Target, a DUF465 domain-containing protein from Alphaproteobacteria: MVAYDEGAEDFYYGGYAMSLEEMIDELKTKHQALEAAIDEQIHRPHPDDIEIASLKKQKLRIKDEIATITNQ

Starting binder, a nanobody (VHH): QVQLVESGGGLVQAGGSLTLSCVASGRTSSIKSMGWFRQAPGKEREFVAAIGLLLGDTNYADSVKGRFTISRDDAKNTVYLQMNSLKPEETAVYYCAASPSYSIERLATSPDYWGQGTQVTVSS

Predicted starting complex, target first:
């Protein structure tokens, strides 16, 4: 029972270390923020197509990054 | 309600390096992108670099690509512009800019907030 806390998921030591699971969770949180921003735009009387396109591009980049990290 | 304060400007020799900083304060949670512009004497203000604060995506003016790097420190609400291989024609007042838009392309054309500017002088 040696692999759980000491280094199985944390590769770095100090004030800036992140596990792989924490990295994925952070990316998922950003993905959710982008979805909420897109929904807010779409429900406006005059949605901003340029802003929506930027949000969708950022959302796709996060999806691709998660897939790369998880080999999907 | 958003204030941008630049620092790090000064005199540098051609070929030298300089790092500018921009600290955002006030209602900074509404800011989604930040960037740098510059204005040389007798010229219009021009875009230099932008960074999206969510993903760290960047865009650069063609004239600075490969020599300048924009970066951020989210914990300090600060963006940086590392300028390498500086040329005399890059002498200008450099301005920090910010926008509530997630689009760094919109920041490049119409930012909402501006700093006071910091002078960069590149001597030959």
């Amino acid at each position: 029972m040696v692999a759980y806390d000491e280094g199985a998921e944390d590769f770095y030591y100090g004030g800036y270390a992140m596990s792989l699971e924490e990295m994925i969770d952070e990316l998922k949180t950003k993905h959710q923020a982008l979805e909420a921003a897109i929904d807010e735009q779409i429900h406006r009387p005059h949605p901003d197509d340029i802003e929506i396109a930027s949000l969708k591009k950022q959302k796709l980049r996060i999806k691709d990054e998660i897939a790369t990290i998880t080999n999907q | 309600q958003v204030q941008l304060v630049e620092s790090g400007g000064g005199l540098v020799q051609a070929g030298g390096s300089l790092t500018l900083s921009c600290v955002a304060s006030g209602r900074t949670s509404s800011i989604k992108s930040m960037g740098w512009f510059r204005q040389a004497p007798g010229k219009e203000r021009e875009f230099v670099a932008a960074i999206g604060l969510l993903l760290g995506d960047t865009n650069y003016a063609d004239s600075v690509k490969g020599r300048f790097t924009i970066s951020r420190d989210d914990a300090k609400n600060t963006v940086y512009l590392q300028m390498n291989s500086l040329k005399p024609e890059e002498t200008a007042v450099y301005y920090c800019a910010a926008s509530p838009s997630y689009s760094i392309e919109r920041l490049a054309t119409s930012p909402d907030y501006w700093g006071q500017g910091t002078q960069v002088t590149v001597s030959s």

The site lay mostly on helices of the target and had two parts. On one side, binder L54 in CDR2 rested against target K30 and L34, with a backbone hydrogen bond to K30, while binder L55 lay against target Q58, R61 and I62. On the other, CDR3 met an acidic patch: binder S101 hydrogen-bonded to target E51, and binder R106 formed a salt bridge with target D48 and leaned on I50. Binder Y102 spanned the two, covering target L34, A37 and L55 and making backbone hydrogen bonds to E51 and Q58.

Numbering runs sequentially along each chain and follows no antibody scheme. All structures and effects on binding are a prediction model's presumably reasonable guesses, and none was measured. Each round was built on the baseline, the best design up to that point.

In round 1, S103→P in CDR3 was predicted to leave the nanobody a poorer binder than the baseline. S103 had only grazed target I50, E51 and S54, and the variant could not be placed reliably. Proline restricts the backbone and lacks an amide hydrogen, so it may have disturbed the loop next to binder Y102. The starting design remained the baseline.

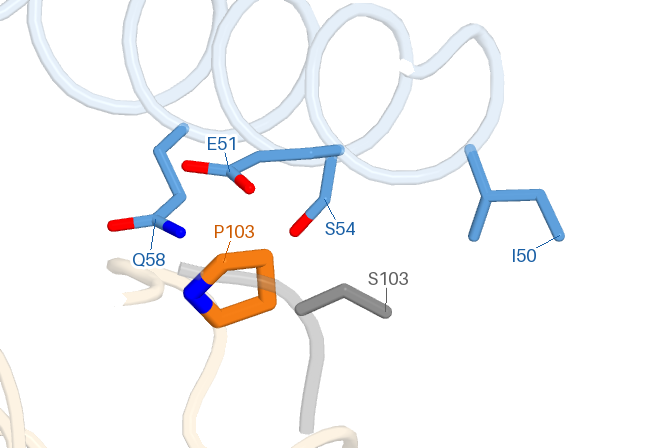
Binder S103→P near target I50, E51, S54 and Q58, with the old side chain in gray, the new one in orange and target residues in blue. Dashes in these pictures mark polar contacts in a single prediction; the text counts only contacts that most of the models share.

In round 2, L55→G in CDR2 was expected to improve binding greatly. The leucine's packing against target Q58, R61 and I62 gave way to backbone hydrogen bonds with Q58 and R61, and binder D74 gained a salt bridge to target K30. Leucine may have fitted this largely polar surface poorly, and its removal perhaps let the backbone approach. G55 was carried forward.

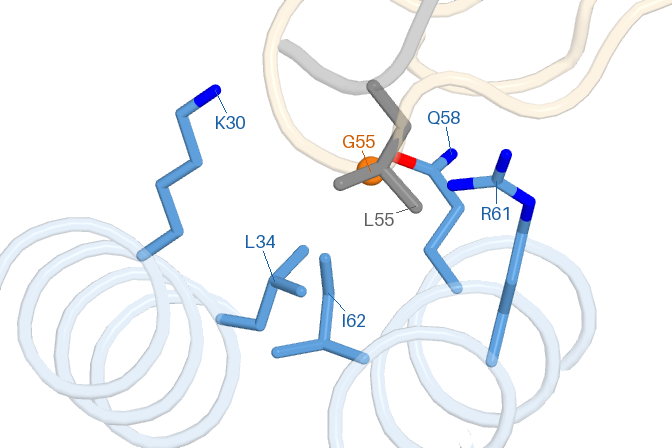
Binder L55→G beside target K30, L34, Q58, R61 and I62.

Round 3 combined D57→E with S103→H, and the predicted effect was to reduce binding sharply. Binder D57 had rested on target Q58, and binder S103 had brushed target I50, E51 and S54. Both replacements were larger, but without a dependable model of the complex the loss could not be traced to either. Neither was kept.

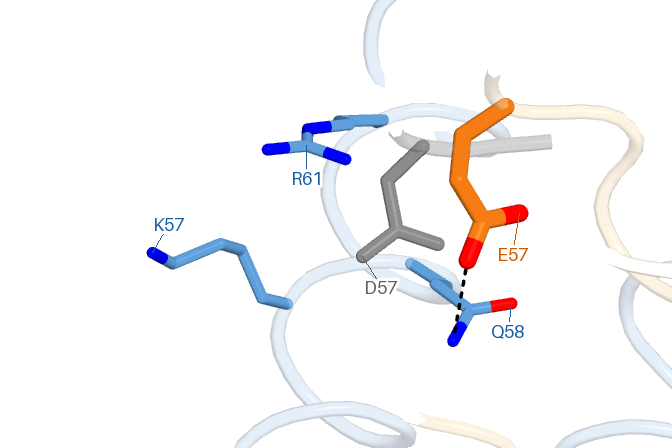
Binder D57→E beside target K57, Q58 and R61.

In round 4, G55→I with S101→Y seemed, in the model, to help. The binder shifted, and position 55 exchanged its hydrogen bonds to target Q58 and R61 for a backbone bond to K30 and packing against K30, L34 and Q58. Binder Y101 lay against target E51 where serine had hydrogen-bonded, and binder S103 gained a backbone bond to that glutamate. Binder L54 lost its packing on target K30, D74 its salt bridge, and D57 its packing on target Q58. Covering target L34 and the aliphatic stem of K30 with isoleucine plausibly offset these losses, although the two substitutions were not separated. Both entered the baseline.

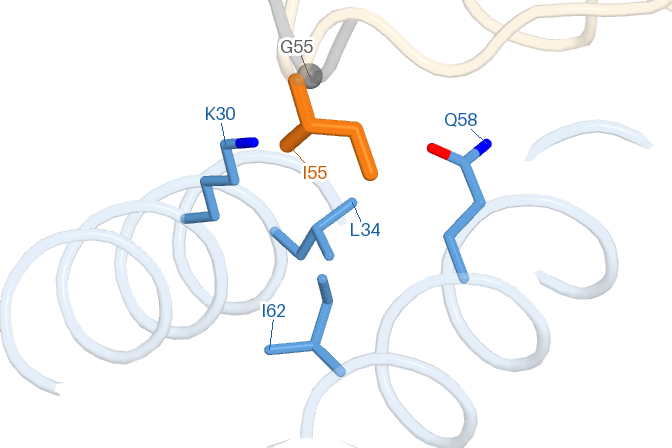
Binder G55→I near target K30, L34, Q58 and I62, with the old binder laid onto the new pose.

In round 5, the variant carrying I55→L and Y101→R was computed to be a weaker binder. The pose moved again, returning leucine to target Q58, R61 and I62. Binder L54 left target A33 and regained K30, and binder Y102 regained target L34, much as at the start. Binder R101 still lay against target E51 but brought its positive charge close to target R44. Either the repulsion or the reverted pose could have been responsible, and the baseline stood.

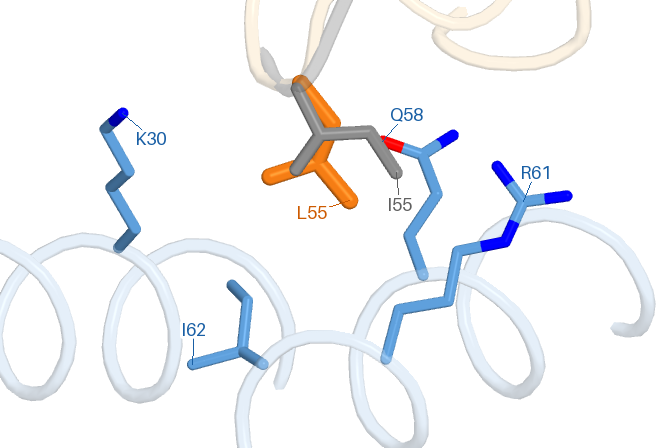
Binder I55→L near target K30, Q58, R61 and I62, with the old binder laid onto the new pose.

In round 6, I55→Q with Y102→W was predicted to leave a much poorer binder, for which no trustworthy pose emerged. Glutamine put a polar group where isoleucine had covered target L34, and tryptophan may have been too bulky for the tyrosine's place among target A37, E51 and L55. The individual effects were unresolved, and both substitutions were dropped.

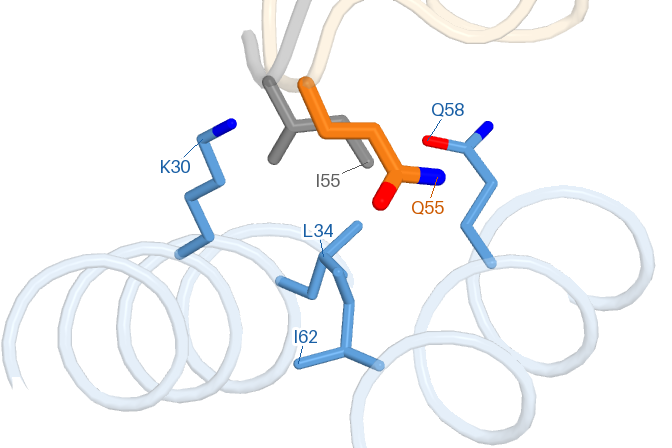
Binder I55→Q beside target K30, L34, Q58 and I62.

In round 7, Y101→S with R106→M was expected to weaken binding severely. Serine recovered its hydrogen bond to target E51, but the ring's packing and the backbone bond from binder S103 were lost. Methionine made no lasting contact, whereas arginine had paired with target D48 and leaned on I50. Leaving the acidic patch without a positive partner probably contributed, as may the loss of the ring. The baseline was retained.

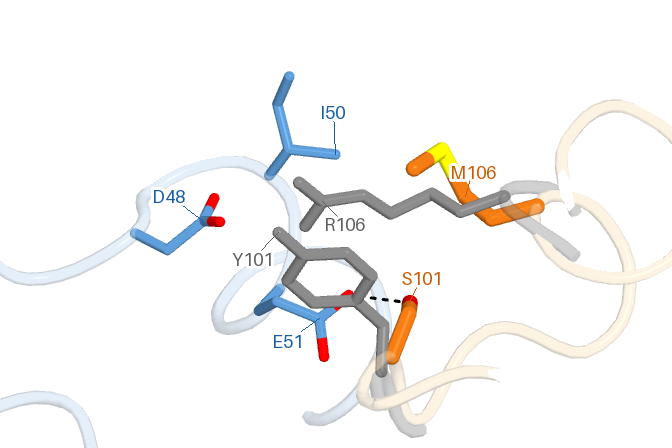
Binder R106→M and Y101→S beside target D48, I50 and E51.

Round 8 paired Y101→F with S103→R, and the modelled effect was to improve binding. Phenylalanine lay against target E51 as tyrosine had. Binder R103 kept the backbone bond to E51, added a salt bridge to it and stretched along target I50 and S54, while binder R106 let go of target D48 and I50. The new arginine appeared to take over the acidic patch, supplying both charge and a long surface for packing. Both substitutions were carried forward.

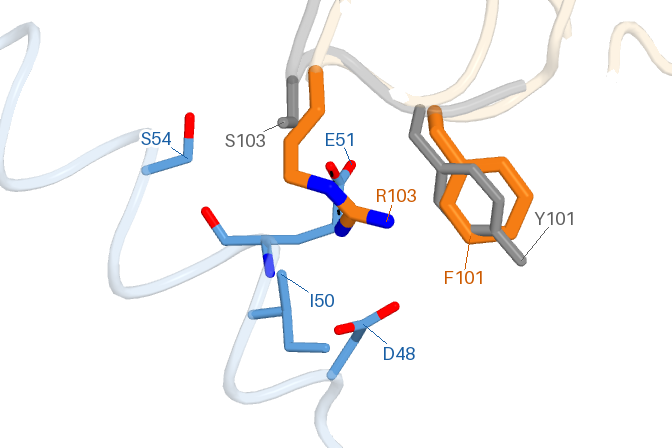
Binder S103→R and Y101→F beside target D48, I50, E51 and S54.

In round 9, Y102→L seemed to hurt predicted binding badly. The tyrosine had nestled against target A37, E51 and L55, with a backbone bond to E51, and the leucine variant found no convincing placement. Hydrophobicity alone was apparently insufficient here, suggesting a need for the reach and flat face of the ring. Y102 was kept.

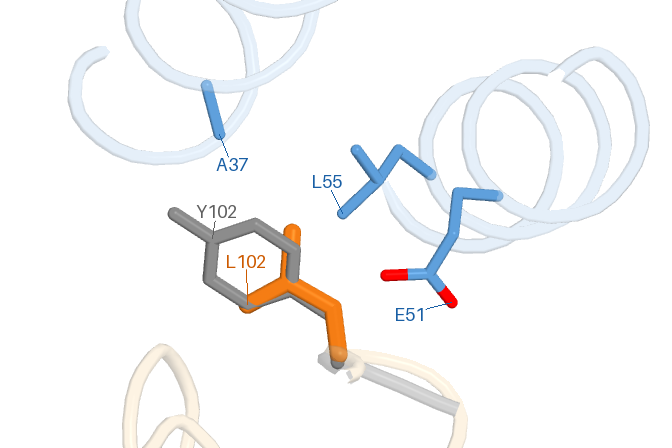
Binder Y102→L near target A37, E51 and L55, with the variant laid onto the earlier design's pose.

In round 10, the variant with I55→L and R103→S was computed to be a far weaker binder. These reversions removed both the isoleucine lying on target K30, L34 and Q58 and the arginine paired with target E51. Both parts of the interface may have suffered, but the pose was too uncertain to show how. The baseline did not change.

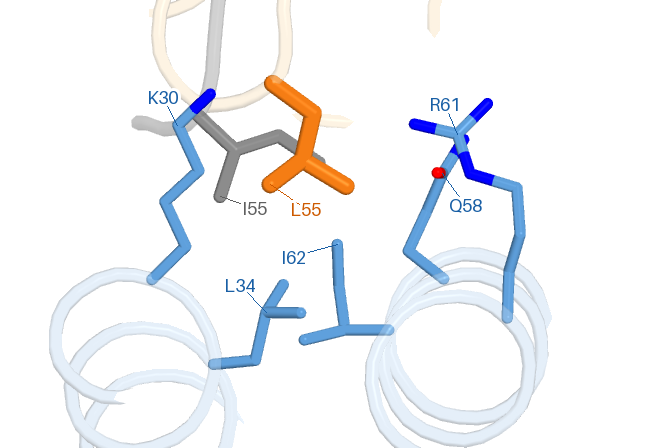
Binder I55→L beside target K30, L34, Q58, R61 and I62.

In round 11, S33→T with F101→Y was predicted to leave the binder about as effective as the baseline. Position 33 in CDR1 had no persistent contact with the target as either residue, and both rings at 101 lay against target E51. These conservative substitutions evidently offered the target nothing new and were not adopted.

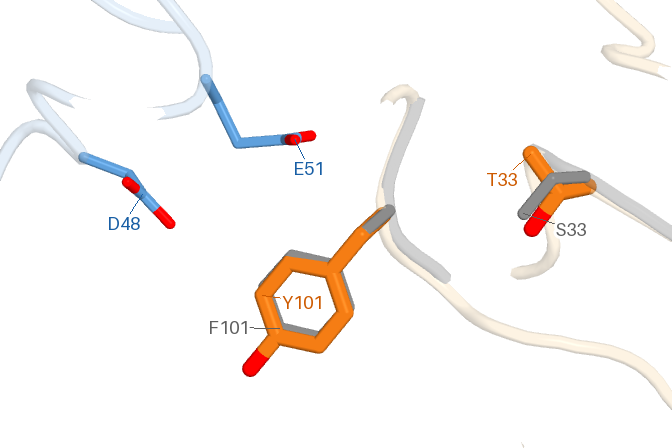
Binder F101→Y and S33→T, shown with target D48 and E51.

In round 12, R103→H was expected to leave binding roughly as it was. Histidine kept the backbone bond to target E51 and the contact with S54, but gave up the salt bridge and I50, and binder Y102 no longer packed against E51. Meanwhile binder R106 returned to target I50 and formed salt bridges with D48 and E51, suggesting that either arginine could serve the acidic patch. R103 stayed in the baseline.

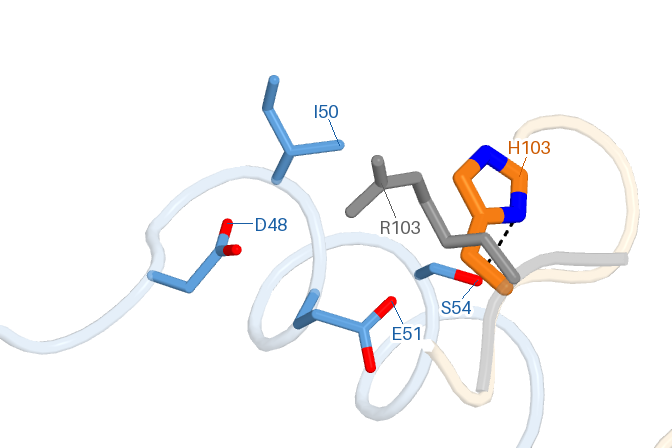
Binder R103→H beside target D48, I50, E51 and S54.

Round 13 combined D57→E with F101→Y, which did essentially nothing to predicted binding. Either acid at 57 only skimmed target Q58, and the ring at 101 stayed on target E51. Binder R103 lost its contact with target S54 at no evident cost. Neither substitution was kept.

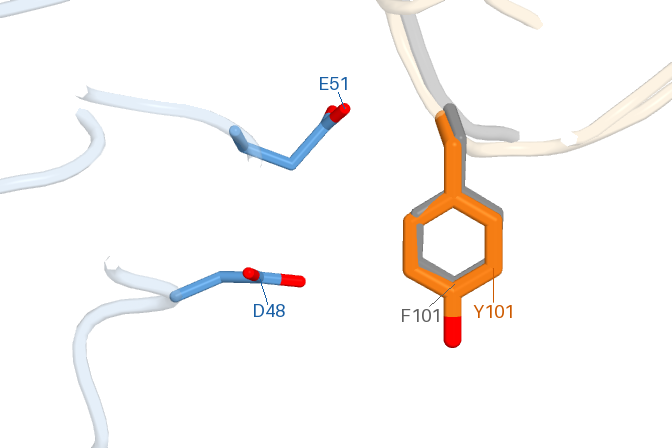
Binder F101→Y beside target D48 and E51.

In round 14, I55→V with Y102→F seemed, by the computation, to hurt. Valine held on to target K30 and L34 but no longer reached Q58, and binder R103 slipped off target S54. Phenylalanine reproduced the tyrosine's contacts. This pointed tentatively to the shorter side chain at 55, although a role for the tyrosine hydroxyl could not be excluded. I55 and Y102 were retained.

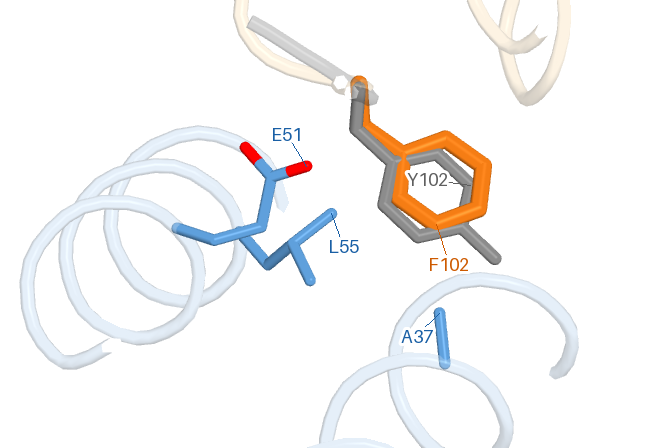
Binder Y102→F beside target A37, E51 and L55.

In round 15, the variant with F101→Y alone was modelled as an about equally effective binder. Both rings rested on target E51, so the hydroxyl appeared unimportant. This implied that the gain in round 8 had come mainly from S103→R. The baseline kept F101.

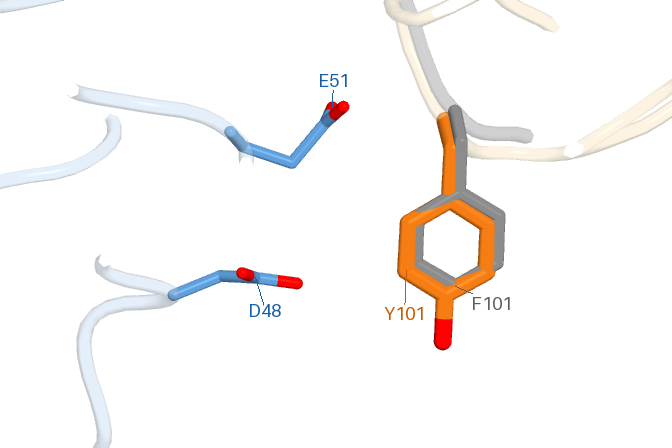
Binder F101→Y near target D48 and E51.

In round 16, L54→E with D57→Y was predicted to leave a far poorer binder, and no reliable complex was obtained. Binder L54 had covered target A33 and L34, a nonpolar surface where burying a carboxylate would be costly. That was a plausible cause, but a bulky tyrosine at 57, where aspartate had just grazed target Q58, could also have interfered. Both were discarded.

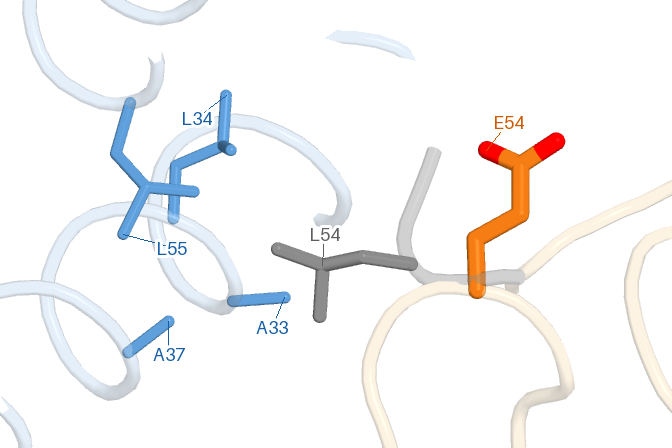
Binder L54→E beside target A33, L34, A37 and L55.

In round 17, D57→E was expected to leave binding essentially as it was. Both acids made only glancing contact with target Q58, consistent with a position at the rim of the site, and D57 was kept. E57 and H103 had thus each been tolerated on this baseline. The contacts did not explain their joint result in round 3, which may have depended on the pairing or on the earlier pose.

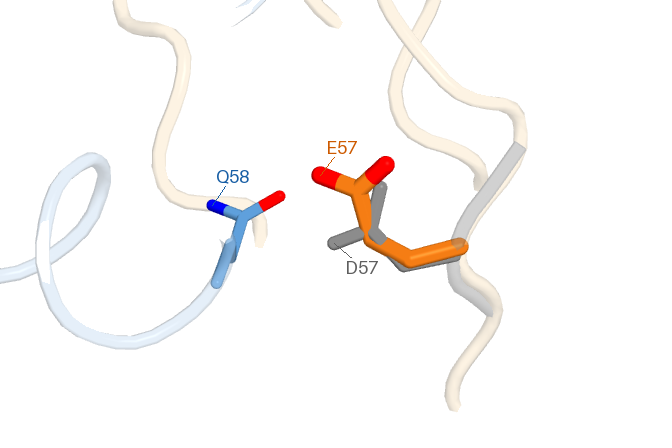
Binder D57→E beside target Q58.

The best design overall was that of round 8, which differed from the start by L55→I, S101→F and S103→R. It was predicted to bind far better than the starting nanobody, with moderate confidence in its modelled interface.

Final binder: QVQLVESGGGLVQAGGSLTLSCVASGRTSSIKSMGWFRQAPGKEREFVAAIGLLIGDTNYADSVKGRFTISRDDAKNTVYLQMNSLKPEETAVYYCAASPFYRIERLATSPDYWGQGTQVTVSS

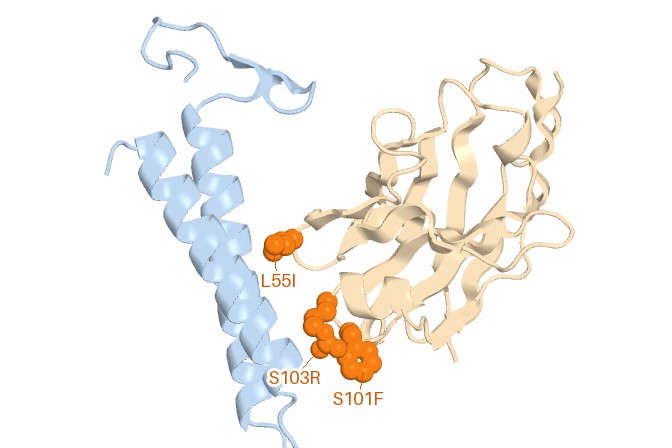
The whole final complex, with the target in pale blue, the binder in pale orange and the side chains that differ from the start as orange spheres.

Taken together, the predictions favored an interface carried by binder positions 54, 55 and 101 to 103. In CDR2, they favored a nonpolar leucine at 54 over target A33 and L34, and isoleucine at 55 reaching target K30, L34 and Q58. In CDR3, they favored phenylalanine or tyrosine at 101 against target E51, tyrosine at 102 against target A37, E51 and L55, and an arginine facing the acidic patch, either at 103 or at 106 when 103 was histidine. The clearest things to avoid were leucine at 55 or 102 and proline at 103. On the weaker evidence of paired substitutions, the predictions also disfavored an acid at 54, glutamine or valine at 55, a positive charge at 101 near target R44, tryptophan at 102, and leaving target D48 and E51 with no arginine partner.